User: The target is cell division protein FtsJ from Cohnella.

Target sequence: MKNLFLDDKRVAPDGYVLVKSVRQCIEYLERNAVARLSLDYNLGKNKPKGYRVALYMVRRKKFPPHITIHSNSPRGRMKMYRLLARHKPKGVSLEIRPLPTPLK

Starting antibody Fv, numbered sequentially along each chain: VH: QVQLQESGPGLVKPSETLSLTCTVSGGSISGAEWSWIRQPPGKGLEWIGYIYYDGSSDYNPSLRSRVTISVDTSKNQFSLKLSSVTAADTAVYYCARYSLALHEDGTIQFIWGQGTMVTVSS VL: DIQMTQSPSSLSASVGDRVTITCQASQDIDIIVNWYQQKPGKAPKLLIYDDSSSATGVPSRFSGSGSGTDFTFTISSLQPEDIATYYCQQLLVGSDTFGLGTKVDIK

Backbone model:
């Protein structure tokens, strides 16, 4: 399984695959088993927000076991957190952190 | 450009099954949610349900016991069956495409068919 | 299940007027809202998606705002071609519910 990091600007932490857009993130989730997913909210001017990846997971009922929201946008991260927290299965971890812990 | 066209009988007798097909052209059925929405004459829009291209589906709770939506990827089509119809099911029926993934620049998220009128009458 | 209460059901306004349409969700379950314009005999046209984002080619006089349970659609300066029925739609798993619509006419 892979670890996935959605961010248009930051370098992905060690052990994570970087995707820079909602489309790339969703396509990766469709094609790969993902163990850890870390989401940003703002992905560039006039670009879809990371919230759409959270909506994708809820609508498809398809959740990585470990989800981190690493956005600095207070309203954006809380919108994603509330959506995921309300709809995620038991056993899926969800947290807000500035960055996920690097993998060894 | 993706285009959607509804087809099926315009007249259905009460208690029978309403059956419609949406033919998708100009694009693949993959990667999207495929919806049915209806509108009774002079009234508002009512979501019926959708099917994702992998066959998973979700339905309006008020219609769920009577609705089946299916997809045929080999024909690039999806379909609606609504059982045990009454006059209350008379409406224009629309098929539509909803994509979460494919339009990152804020372009059109929903593509609608033209709609087809279905009348339930003796 | 979530219900969307759209108001008003109809309105008449003069060209140039500011028009405001609201939708209220029955529960705060972190929905997002789209707004559509429908003219007689035609399929709905998406104007606003994800609460406040304009669809491609939509005039700037159309806008959306809101969060939680309260969502607003605004036409900043009503034009004759804006005569239509407008619908909100919430998007969530298991219930993509439309409001009942608002018919907008010119005085």
């Amino acid at each position: 399984m892979k670890n996935l990091f959605l961010d248009d600007k930051r370098v992905a932490p060690d052990g994570y695959v970087l995707v820079k857009s909602v489309r790339q993130c969703i396509e990766y989730l469709e094609r790969n088993a993902v163990a850890r997913l870390s989401l940003d909210y703002n992905l560039g001017k006039n670009k879809p927000k990371g919230y759409r990846v959270a909506l994708y997971m809820v609508r498809r009922k398809k959740f990585p076991p470990h989800i981190t929201i690493h956005s600095n946008s207070p309203r954006g991260r809380m919108k994603m957190y509330r959506l995921l927290a309300r709809h995620k299965p038991k056993g899926v971890s969800l947290e807000i952190r500035p960055l996920p812990t690097p993998l060894k | 450009q993706v285009q959607l066209q509804e087809s099926g009988p315009g007249l259905v007798k009460p208690s029978e099954t309403l059956s419609l097909t949406c033919t998708v052209s100009g694009g693949s059925i993959s990667g999207a949610e495929w919806s049915w929405i209806r509108q009774p004459p002079g009234k508002g829009l009512e979501w019926i349900g959708y099917i994702y291209y992998d066959g998973s589906s979700d339905y309006n709770p008020s219609l769920r016991s009577r609705v089946t939506i299916s997809v045929d990827t080999s024909k690039n089509q999806f379909s609606l069956k609504l059982s045990s119809v009454t006059a209350a099911d008379t409406a224009v029926y629309y098929c539509a495409r909803y994509s979460l993934a494919l339009h990152e620049d804020g372009t059109i998220q929903f593509i609608w068919g033209q709609g087809t009128m279905v009348t339930v009458s003796s | 299940d979530i219900q969307m209460t759209q108001s008003p059901s109809s309105l008449s306004a003069s060209v140039g007027d500011r028009v405001t349409i609201t939708c209220q969700a029955s529960q705060d379950i972190d929905i997002i809202v789209n707004w559509y314009q429908q003219k007689p005999g035609k399929a709905p046209k998406l104007l606003i998606y994800d609460d406040s984002s304009s669809a491609t080619g939509v005039p700037s006089r159309f806008s959306g705002s809101g969060s939680g349970t309260d969502f607003t659609f605004t036409i900043s300066s009503l034009q004759p071609e804006d005569i239509a029925t407008y619908y909100c739609q919430q998007l969530l798993v298991g219930s993509d519910t439309f409001g009942l619509g608002t018919k907008v006419d010119i005085k």

Model: All structures and binding effects here are computed by a model, not measured.

User: What happens with heavy-chain Ala101 to Leu and light-chain Leu91 to Asp?

Model: The pair is expected to hurt badly. In the starting baseline, Ala101 in CDR-H3 rests against target Ile26, while Leu91 in CDR-L3 grazes target Leu55 and Arg59. The variant has no reliable pose, so crowding by leucine or burial of aspartate's charge can only be guessed at.

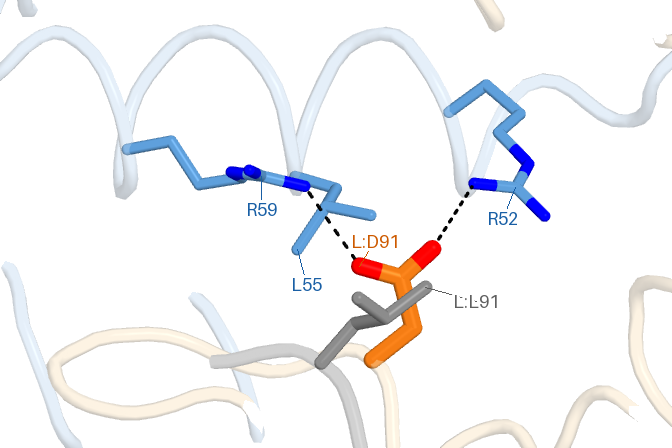
Light-chain Leu91 to Asp near target Arg52, Leu55 and Arg59, with the old side chain gray, the new one orange and target residues blue. Dashes in these pictures mark polar contacts in a single prediction; the text follows the consensus of the predictions, so the two can differ.

User: What about heavy-chain Tyr50 to Ile and Tyr98 to Trp?

Model: They are predicted to destabilize the complex greatly. Both tyrosines lie against target Arg59, and Tyr98 also hydrogen-bonds to target Arg52. Aromatic faces suit arginine's flat charged group, and isoleucine offers none, but the model cannot place this variant confidently.

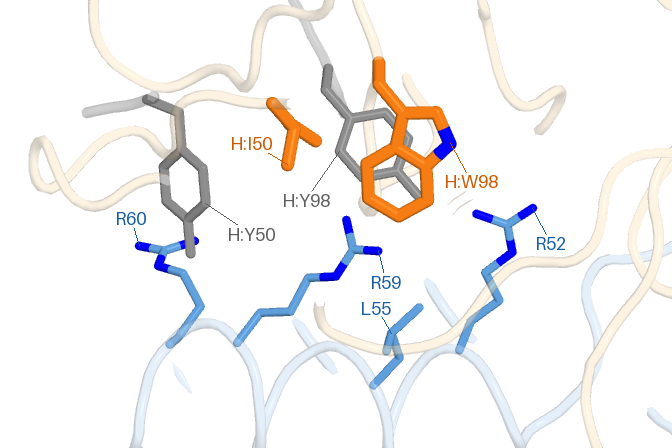
Heavy-chain Tyr50 to Ile and Tyr98 to Trp near target Arg52, Arg59 and Arg60.

User: And heavy-chain Tyr52 to Glu, with light-chain Asp30 to Gln and Asp51 to Glu?

Model: The modelled interaction gets far weaker. In the baseline, Tyr52 hydrogen-bonds to target Glu30, Asp30 forms salt bridges with target Arg82 and Arg86, and Asp51 pairs with target Lys79. No dependable pose emerges, though a glutamate facing target Glu30 would plausibly be repelled.

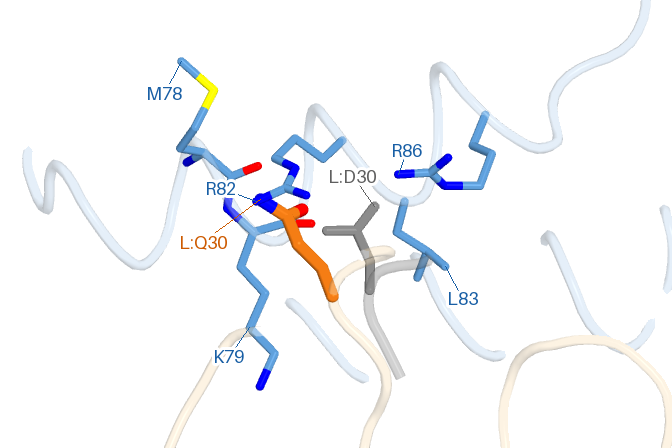
Light-chain Asp30 to Gln, laid onto the baseline pose near target Lys79, Arg82 and Arg86.

User: How does heavy-chain Tyr98 to Trp fare with heavy-chain Leu102 to Val?

Model: This is predicted to be harmless, with no clear gain, so the baseline stays. Trp98 still lies against target Arg59 but loses the hydrogen bond to target Arg52. Leu102 only brushed target Arg23, whereas Val102 meets target Val22 and Pro48. Tryptophan being tolerated here casts suspicion on Ile50 in the earlier pair.

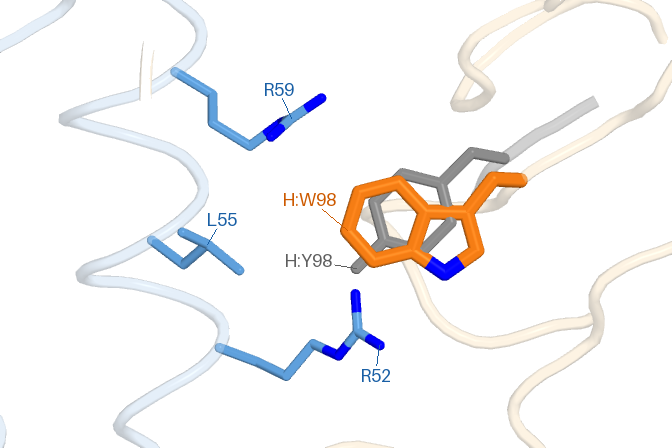
Heavy-chain Tyr98 to Trp near target Arg52, Leu55 and Arg59.

User: What of heavy-chain Tyr52 to Gly and light-chain Asp50 to Asn?

Model: That design is predicted to be very harmful. Glycine removes the CDR-H2 ring that touches target Glu30 and Arg60, and asparagine removes the CDR-L2 charge that pairs with target Arg52. Either loss could matter, and the new pose is too uncertain to read.

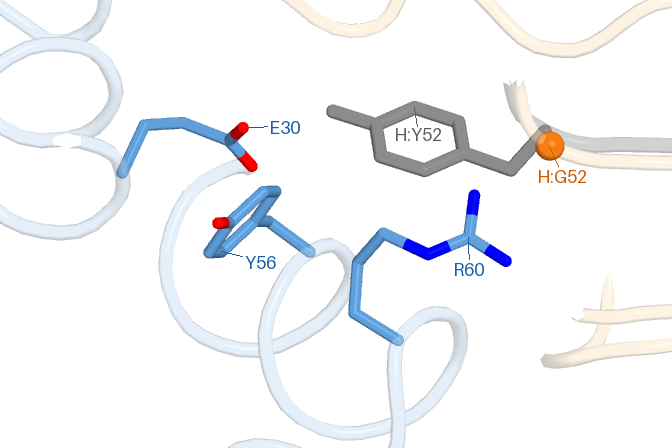
Heavy-chain Tyr52 to Gly, laid onto the baseline pose near target Glu30, Tyr56 and Arg60.

User: And heavy-chain Gly106 to Glu with light-chain Asp30 to Pro?

Model: These are expected to help, and both enter the baseline. Pro30 gives up the salt bridges to target Arg82 and Arg86, yet keeps the packing against target Arg82 and Leu83 and the backbone hydrogen bond to target Tyr51. Heavy-chain position 106 has no stable contact before or after. Proline may stiffen CDR-L1, and glutamate may suit the positively charged surface, but the contacts do not settle the cause.

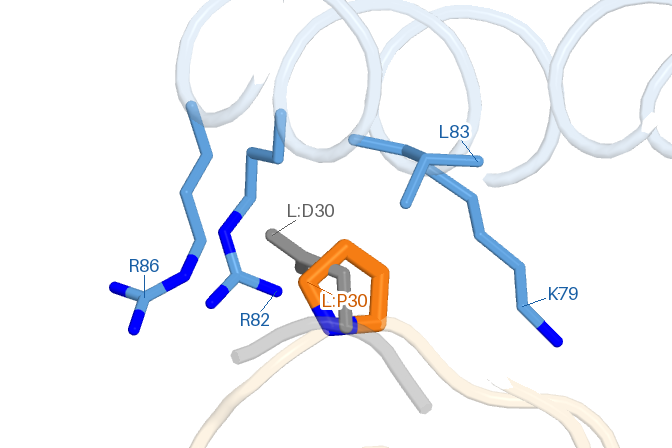
Light-chain Asp30 to Pro near target Arg82, Leu83 and Arg86.

User: What about heavy-chain Tyr98 to Lys, with light-chain Asp51 to Lys and Asp96 to Trp?

Model: They are expected to hurt severely. Tyr98 only skims target Arg52, Leu55 and Arg59, but Asp51 and Asp96 form salt bridges with target Lys79 and Arg59, respectively. No trustworthy pose remains, perhaps because the design removes acids and adds lysines opposite a basic surface.

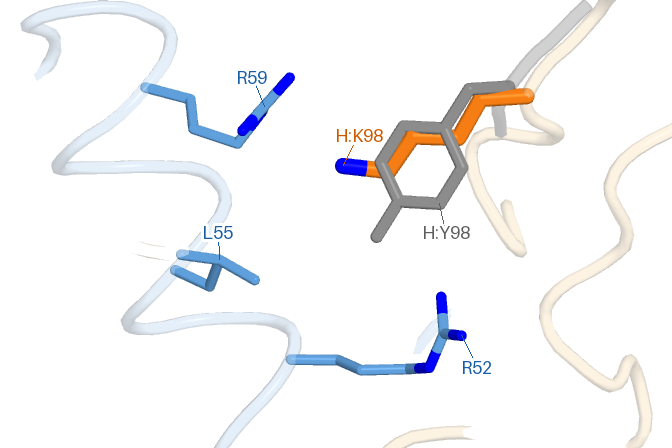
Heavy-chain Tyr98 to Lys, laid onto the baseline pose near target Arg52, Leu55 and Arg59.

User: What do light-chain Ile29 to His, Pro30 to Asp and Ile32 to Val do?

Model: The modelled interaction gets weaker. Asp30 regains its salt bridges but loses the packing on target Leu83. His29 trades packing against target Arg86 for a backbone hydrogen bond, and the shorter Val32 keeps target Tyr51 but misses Leu55. Nonpolar fit in CDR-L1 may count for more than extra charge pairs.

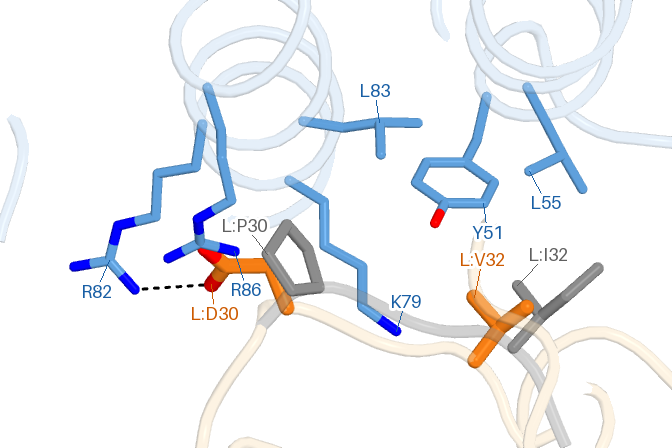
Light-chain Pro30 to Asp and Ile32 to Val near target Tyr51, Leu55, Arg82 and Leu83.

User: And heavy-chain Leu100 to Ile and Glu104 to Asp, plus light-chain Ile29 to Trp?

Model: These are predicted to destabilize the complex substantially. The pose moves, and Ile100 loses leucine's packing on target Leu55 and Tyr56 and its backbone hydrogen bond to target Arg52. Asp104 lacks glutamate's salt bridge to target Lys47, while Trp29 still meets target Arg86. Branching nearer the backbone and a shorter acid may both fit CDR-H3 poorly.

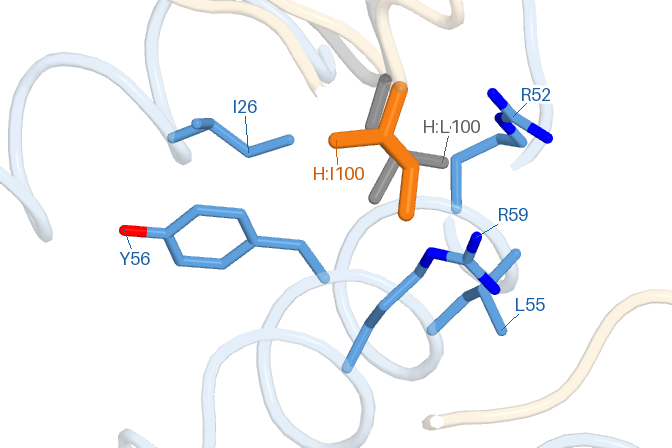
Heavy-chain Leu100 to Ile near target Arg52, Leu55, Tyr56 and Arg59.

User: What about light-chain Pro30 to Asp with light-chain Leu92 to Arg?

Model: The combination is predicted to be strongly harmful. Asp30 pairs with target Arg82 but again leaves target Leu83. Arg92 keeps the backbone hydrogen bond to target Arg59, though its positive charge may be unwelcome there. Heavy-chain Leu100 and Leu102 also lose contact with target Arg52.

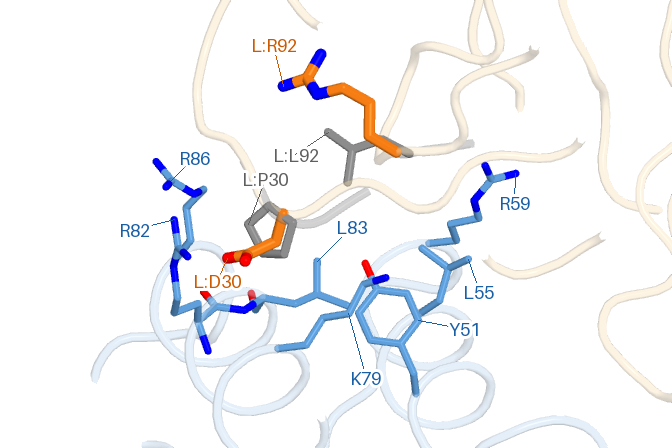
Light-chain Pro30 to Asp and Leu92 to Arg near target Arg59, Arg82 and Leu83.

User: And heavy-chain Glu104 to Asp with light-chain Asp96 to Ser?

Model: This pair is expected to hurt. The salt bridges from Glu104 to target Lys47 and from Asp96 to target Arg59 disappear, and neither replacement finds a lasting partner. Aspartate presumably lacks the reach, and serine lacks the charge.

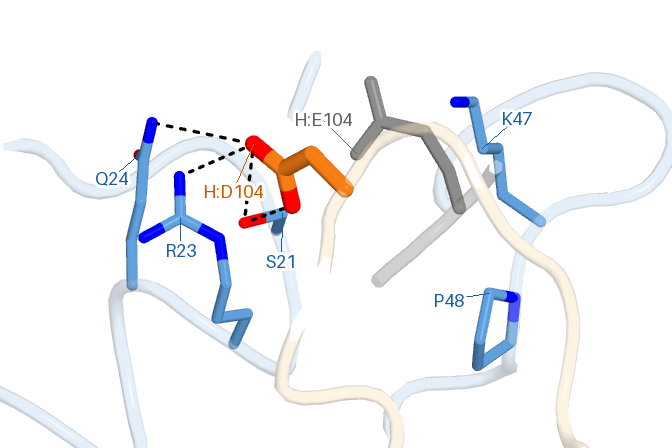
Heavy-chain Glu104 to Asp near target Arg23, Lys47 and Pro48.

User: How about heavy-chain Leu102 to Asp, with light-chain Ile31 to Trp and Asp51 to Met?

Model: The modelled interaction gets much weaker. In the baseline, Leu102 lies against target Arg52, while Ile31's backbone and Asp51's side chain both hold target Lys79. Methionine cannot form that salt bridge, and tryptophan adds bulk, but without a credible pose the cause stays open.

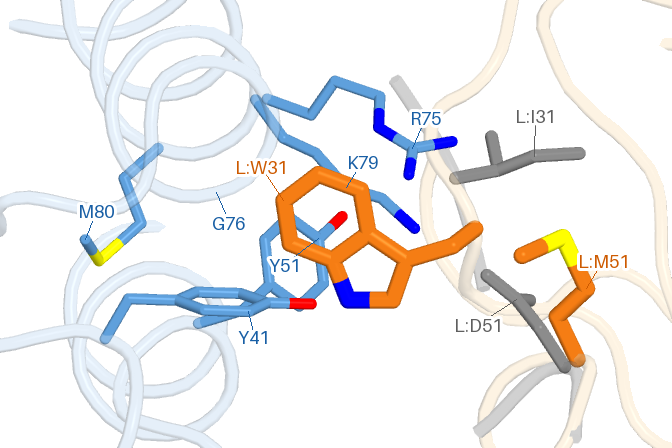
Light-chain Ile31 to Trp and Asp51 to Met, laid onto the baseline pose near target Tyr51, Arg75 and Lys79.

User: What happens with heavy-chain Tyr98 to Leu and light-chain Ser52 to Asp?

Model: They are predicted to stabilize the complex, and both join the baseline. Ser52 had no regular partner, whereas Asp52 forms a salt bridge with target Lys49. Leu98 drops tyrosine's glancing contacts. The pose shifts too: heavy-chain Leu100 moves from target Leu55 and Tyr56 to Val22 and Pro48, and heavy-chain Tyr50 gains a hydrogen bond to target Arg59. The new charge pair, the repositioning or both could explain the gain.

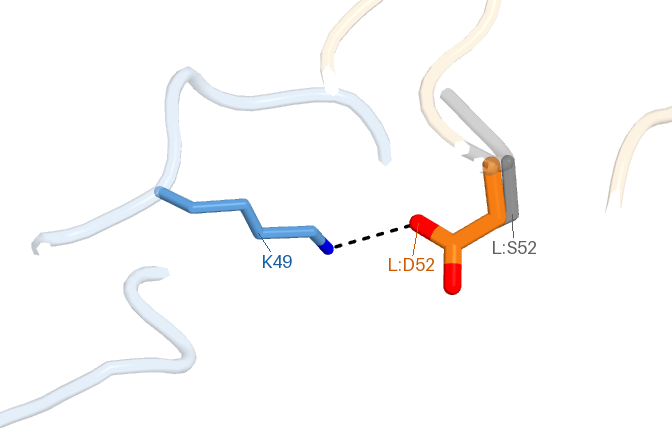
Light-chain Ser52 to Asp near target Lys49, with the old binder laid onto the new pose.

User: And heavy-chain Tyr52 to Phe and Ala101 to Thr, with light-chain Leu92 to Arg?

Model: These are expected to hurt a great deal. Phe52 sits against target Arg59 and Arg60 but lacks the hydroxyl that bonded to target Glu30. Thr101, like alanine, just brushes target Arg23. Arg92 retains the backbone bond to target Arg59, so charge repulsion is again only a suspicion.

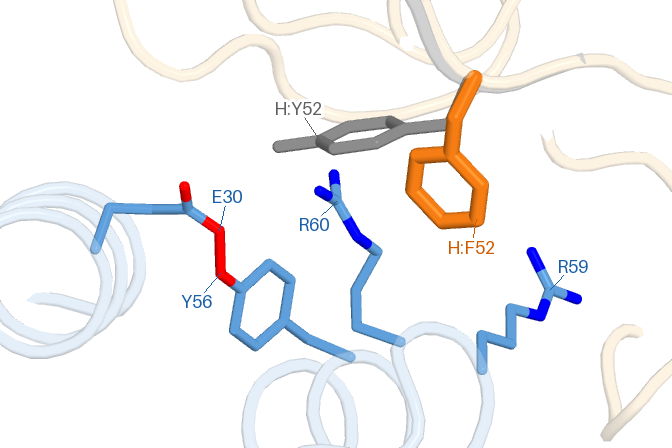
Heavy-chain Tyr52 to Phe near target Glu30, Arg59 and Arg60.

User: What if heavy-chain Tyr52 to Phe comes with heavy-chain Leu102 to Asn?

Model: That is predicted to be harmful. Phe52 keeps target Arg60 but loses the bond to target Glu30. Leu102 packs along target Ile26, Glu27 and Glu30 in the baseline, and Asn102 exchanges this for a backbone hydrogen bond to target Arg23. A small polar side chain probably covers that helix less well.

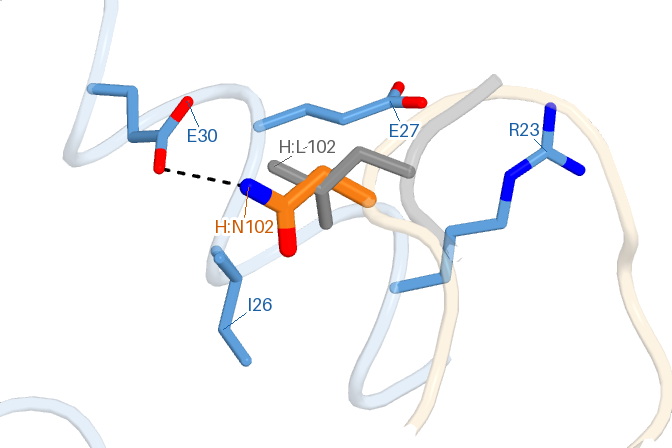
Heavy-chain Leu102 to Asn near target Arg23, Ile26, Glu27 and Glu30.

User: What about heavy-chain Leu100 to Gln, with light-chain Asp51 to Met and Asp52 to Glu?

Model: They are predicted to destabilize the complex sharply. Polar Gln100 hardly reaches target Val22 and Pro48, where leucine packed. Met51 forfeits salt bridges to target Arg75 and Lys79, and Glu52 switches from target Lys49 to Arg75. The lost packing and charge pairing could each contribute.

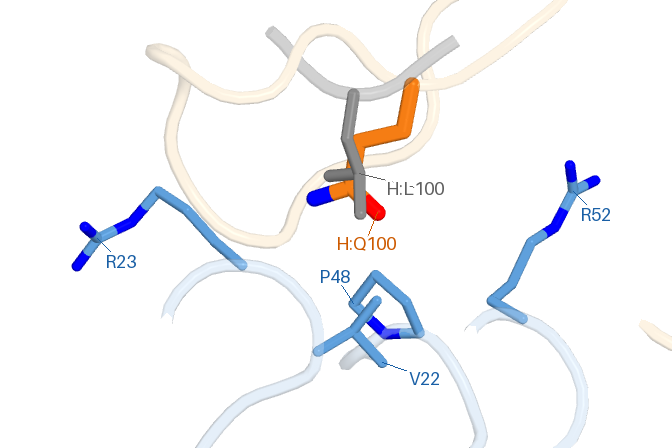
Heavy-chain Leu100 to Gln near target Val22 and Pro48.

User: And light-chain Ile31 to Phe, Val93 to Ala and Gly94 to Tyr?

Model: These are predicted to be helpful, and all are kept in the baseline. Where glycine made no consistent contact, Tyr94 packs against target Val58 and Arg59 and hydrogen-bonds to Val58's backbone. Ala93 leaves target Val58, keeps His87 and adds a backbone bond to Arg59, perhaps making room for the tyrosine. Phe31 keeps its backbone bond to target Lys79 and gains one to target Tyr51, as light-chain Pro30 loses its own. No mutation can be credited individually.

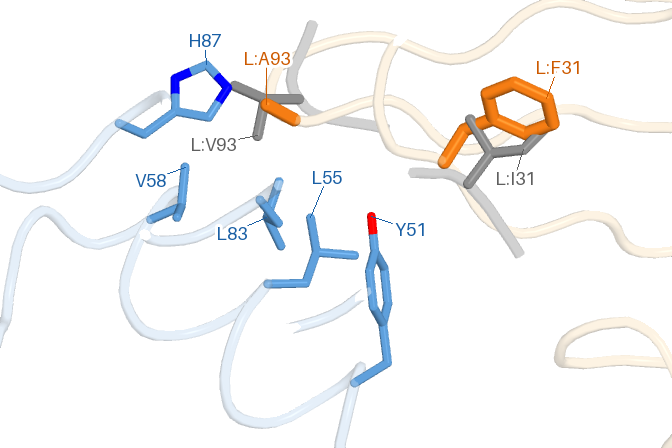
Light-chain Ile31 to Phe and Val93 to Ala near target Tyr51, Val58, Leu83 and His87.

User: What about heavy-chain Gly31 to Leu with heavy-chain Tyr52 to Phe?

Model: The modelled interaction gets weaker, so neither is kept. Leu31 in CDR-H1 adds packing against target Glu30 where glycine had none, but Phe52 loses the hydrogen bond to that residue. Heavy-chain Tyr50 also loses its bond to target Arg59. Every Phe52 design falls behind, which suggests the hydroxyl matters, although that mutation never appears alone.

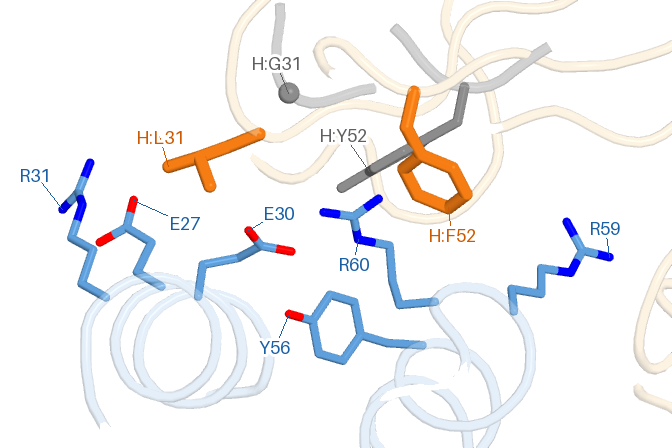
Heavy-chain Gly31 to Leu and Tyr52 to Phe near target Glu30, Arg59 and Arg60.

User: Which design is best overall?

Model: It carries heavy-chain Tyr98 to Leu and Gly106 to Glu, with light-chain Asp30 to Pro, Ile31 to Phe, Ser52 to Asp, Val93 to Ala and Gly94 to Tyr. Its interface is confidently modelled, and its predicted interaction is far stronger than at the start.

Final sequence: VH: QVQLQESGPGLVKPSETLSLTCTVSGGSISGAEWSWIRQPPGKGLEWIGYIYYDGSSDYNPSLRSRVTISVDTSKNQFSLKLSSVTAADTAVYYCARLSLALHEDETIQFIWGQGTMVTVSS VL: DIQMTQSPSSLSASVGDRVTITCQASQDIPFIVNWYQQKPGKAPKLLIYDDDSSATGVPSRFSGSGSGTDFTFTISSLQPEDIATYYCQQLLAYSDTFGLGTKVDIK

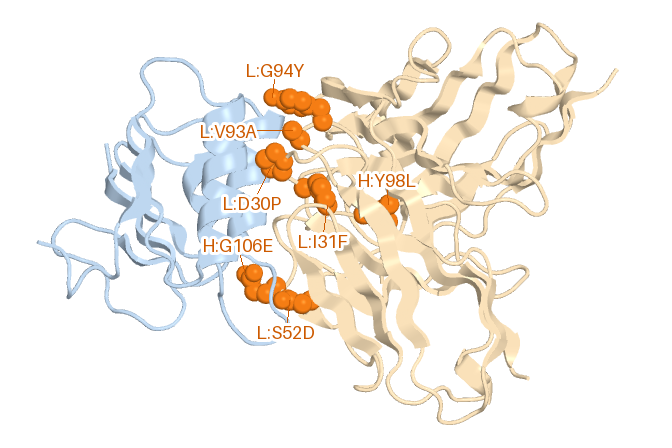
The whole final complex, with the target pale blue, the binder pale orange and side chains that differ from the start as orange spheres.

User: What does this target want from a binder?

Model: The predictions favor acids placed to meet its many basic residues. Light-chain Asp28, Asp50, Asp51 and Asp52 pair with target Arg82, Arg52, Lys79 and Lys49, respectively. Heavy-chain Glu33 and light-chain Asp96 share target Arg59, while heavy-chain Asp54 meets target Arg60 and heavy-chain Glu106 now reaches target Arg23.

They also favor tyrosines that both pack and hydrogen-bond: heavy-chain Tyr50 at target Arg59, heavy-chain Tyr52 at target Glu30 and Arg60, and light-chain Tyr94 at target Val58 and Arg59. Nonpolar side chains suit heavy-chain 100 against target Val22 and Pro48, heavy-chain 102 against target Ile26, and light-chain 30 and 32 against target Leu83 and Tyr51.

Because the mutations come in groups, the cautions are inferences. The predictions argue against adding positive charge, removing the acids at light-chain 50, 51 or 96, shortening heavy-chain Glu104, replacing heavy-chain Tyr52, making heavy-chain 100 or 102 polar, and giving up light-chain Pro30 merely to regain salt bridges.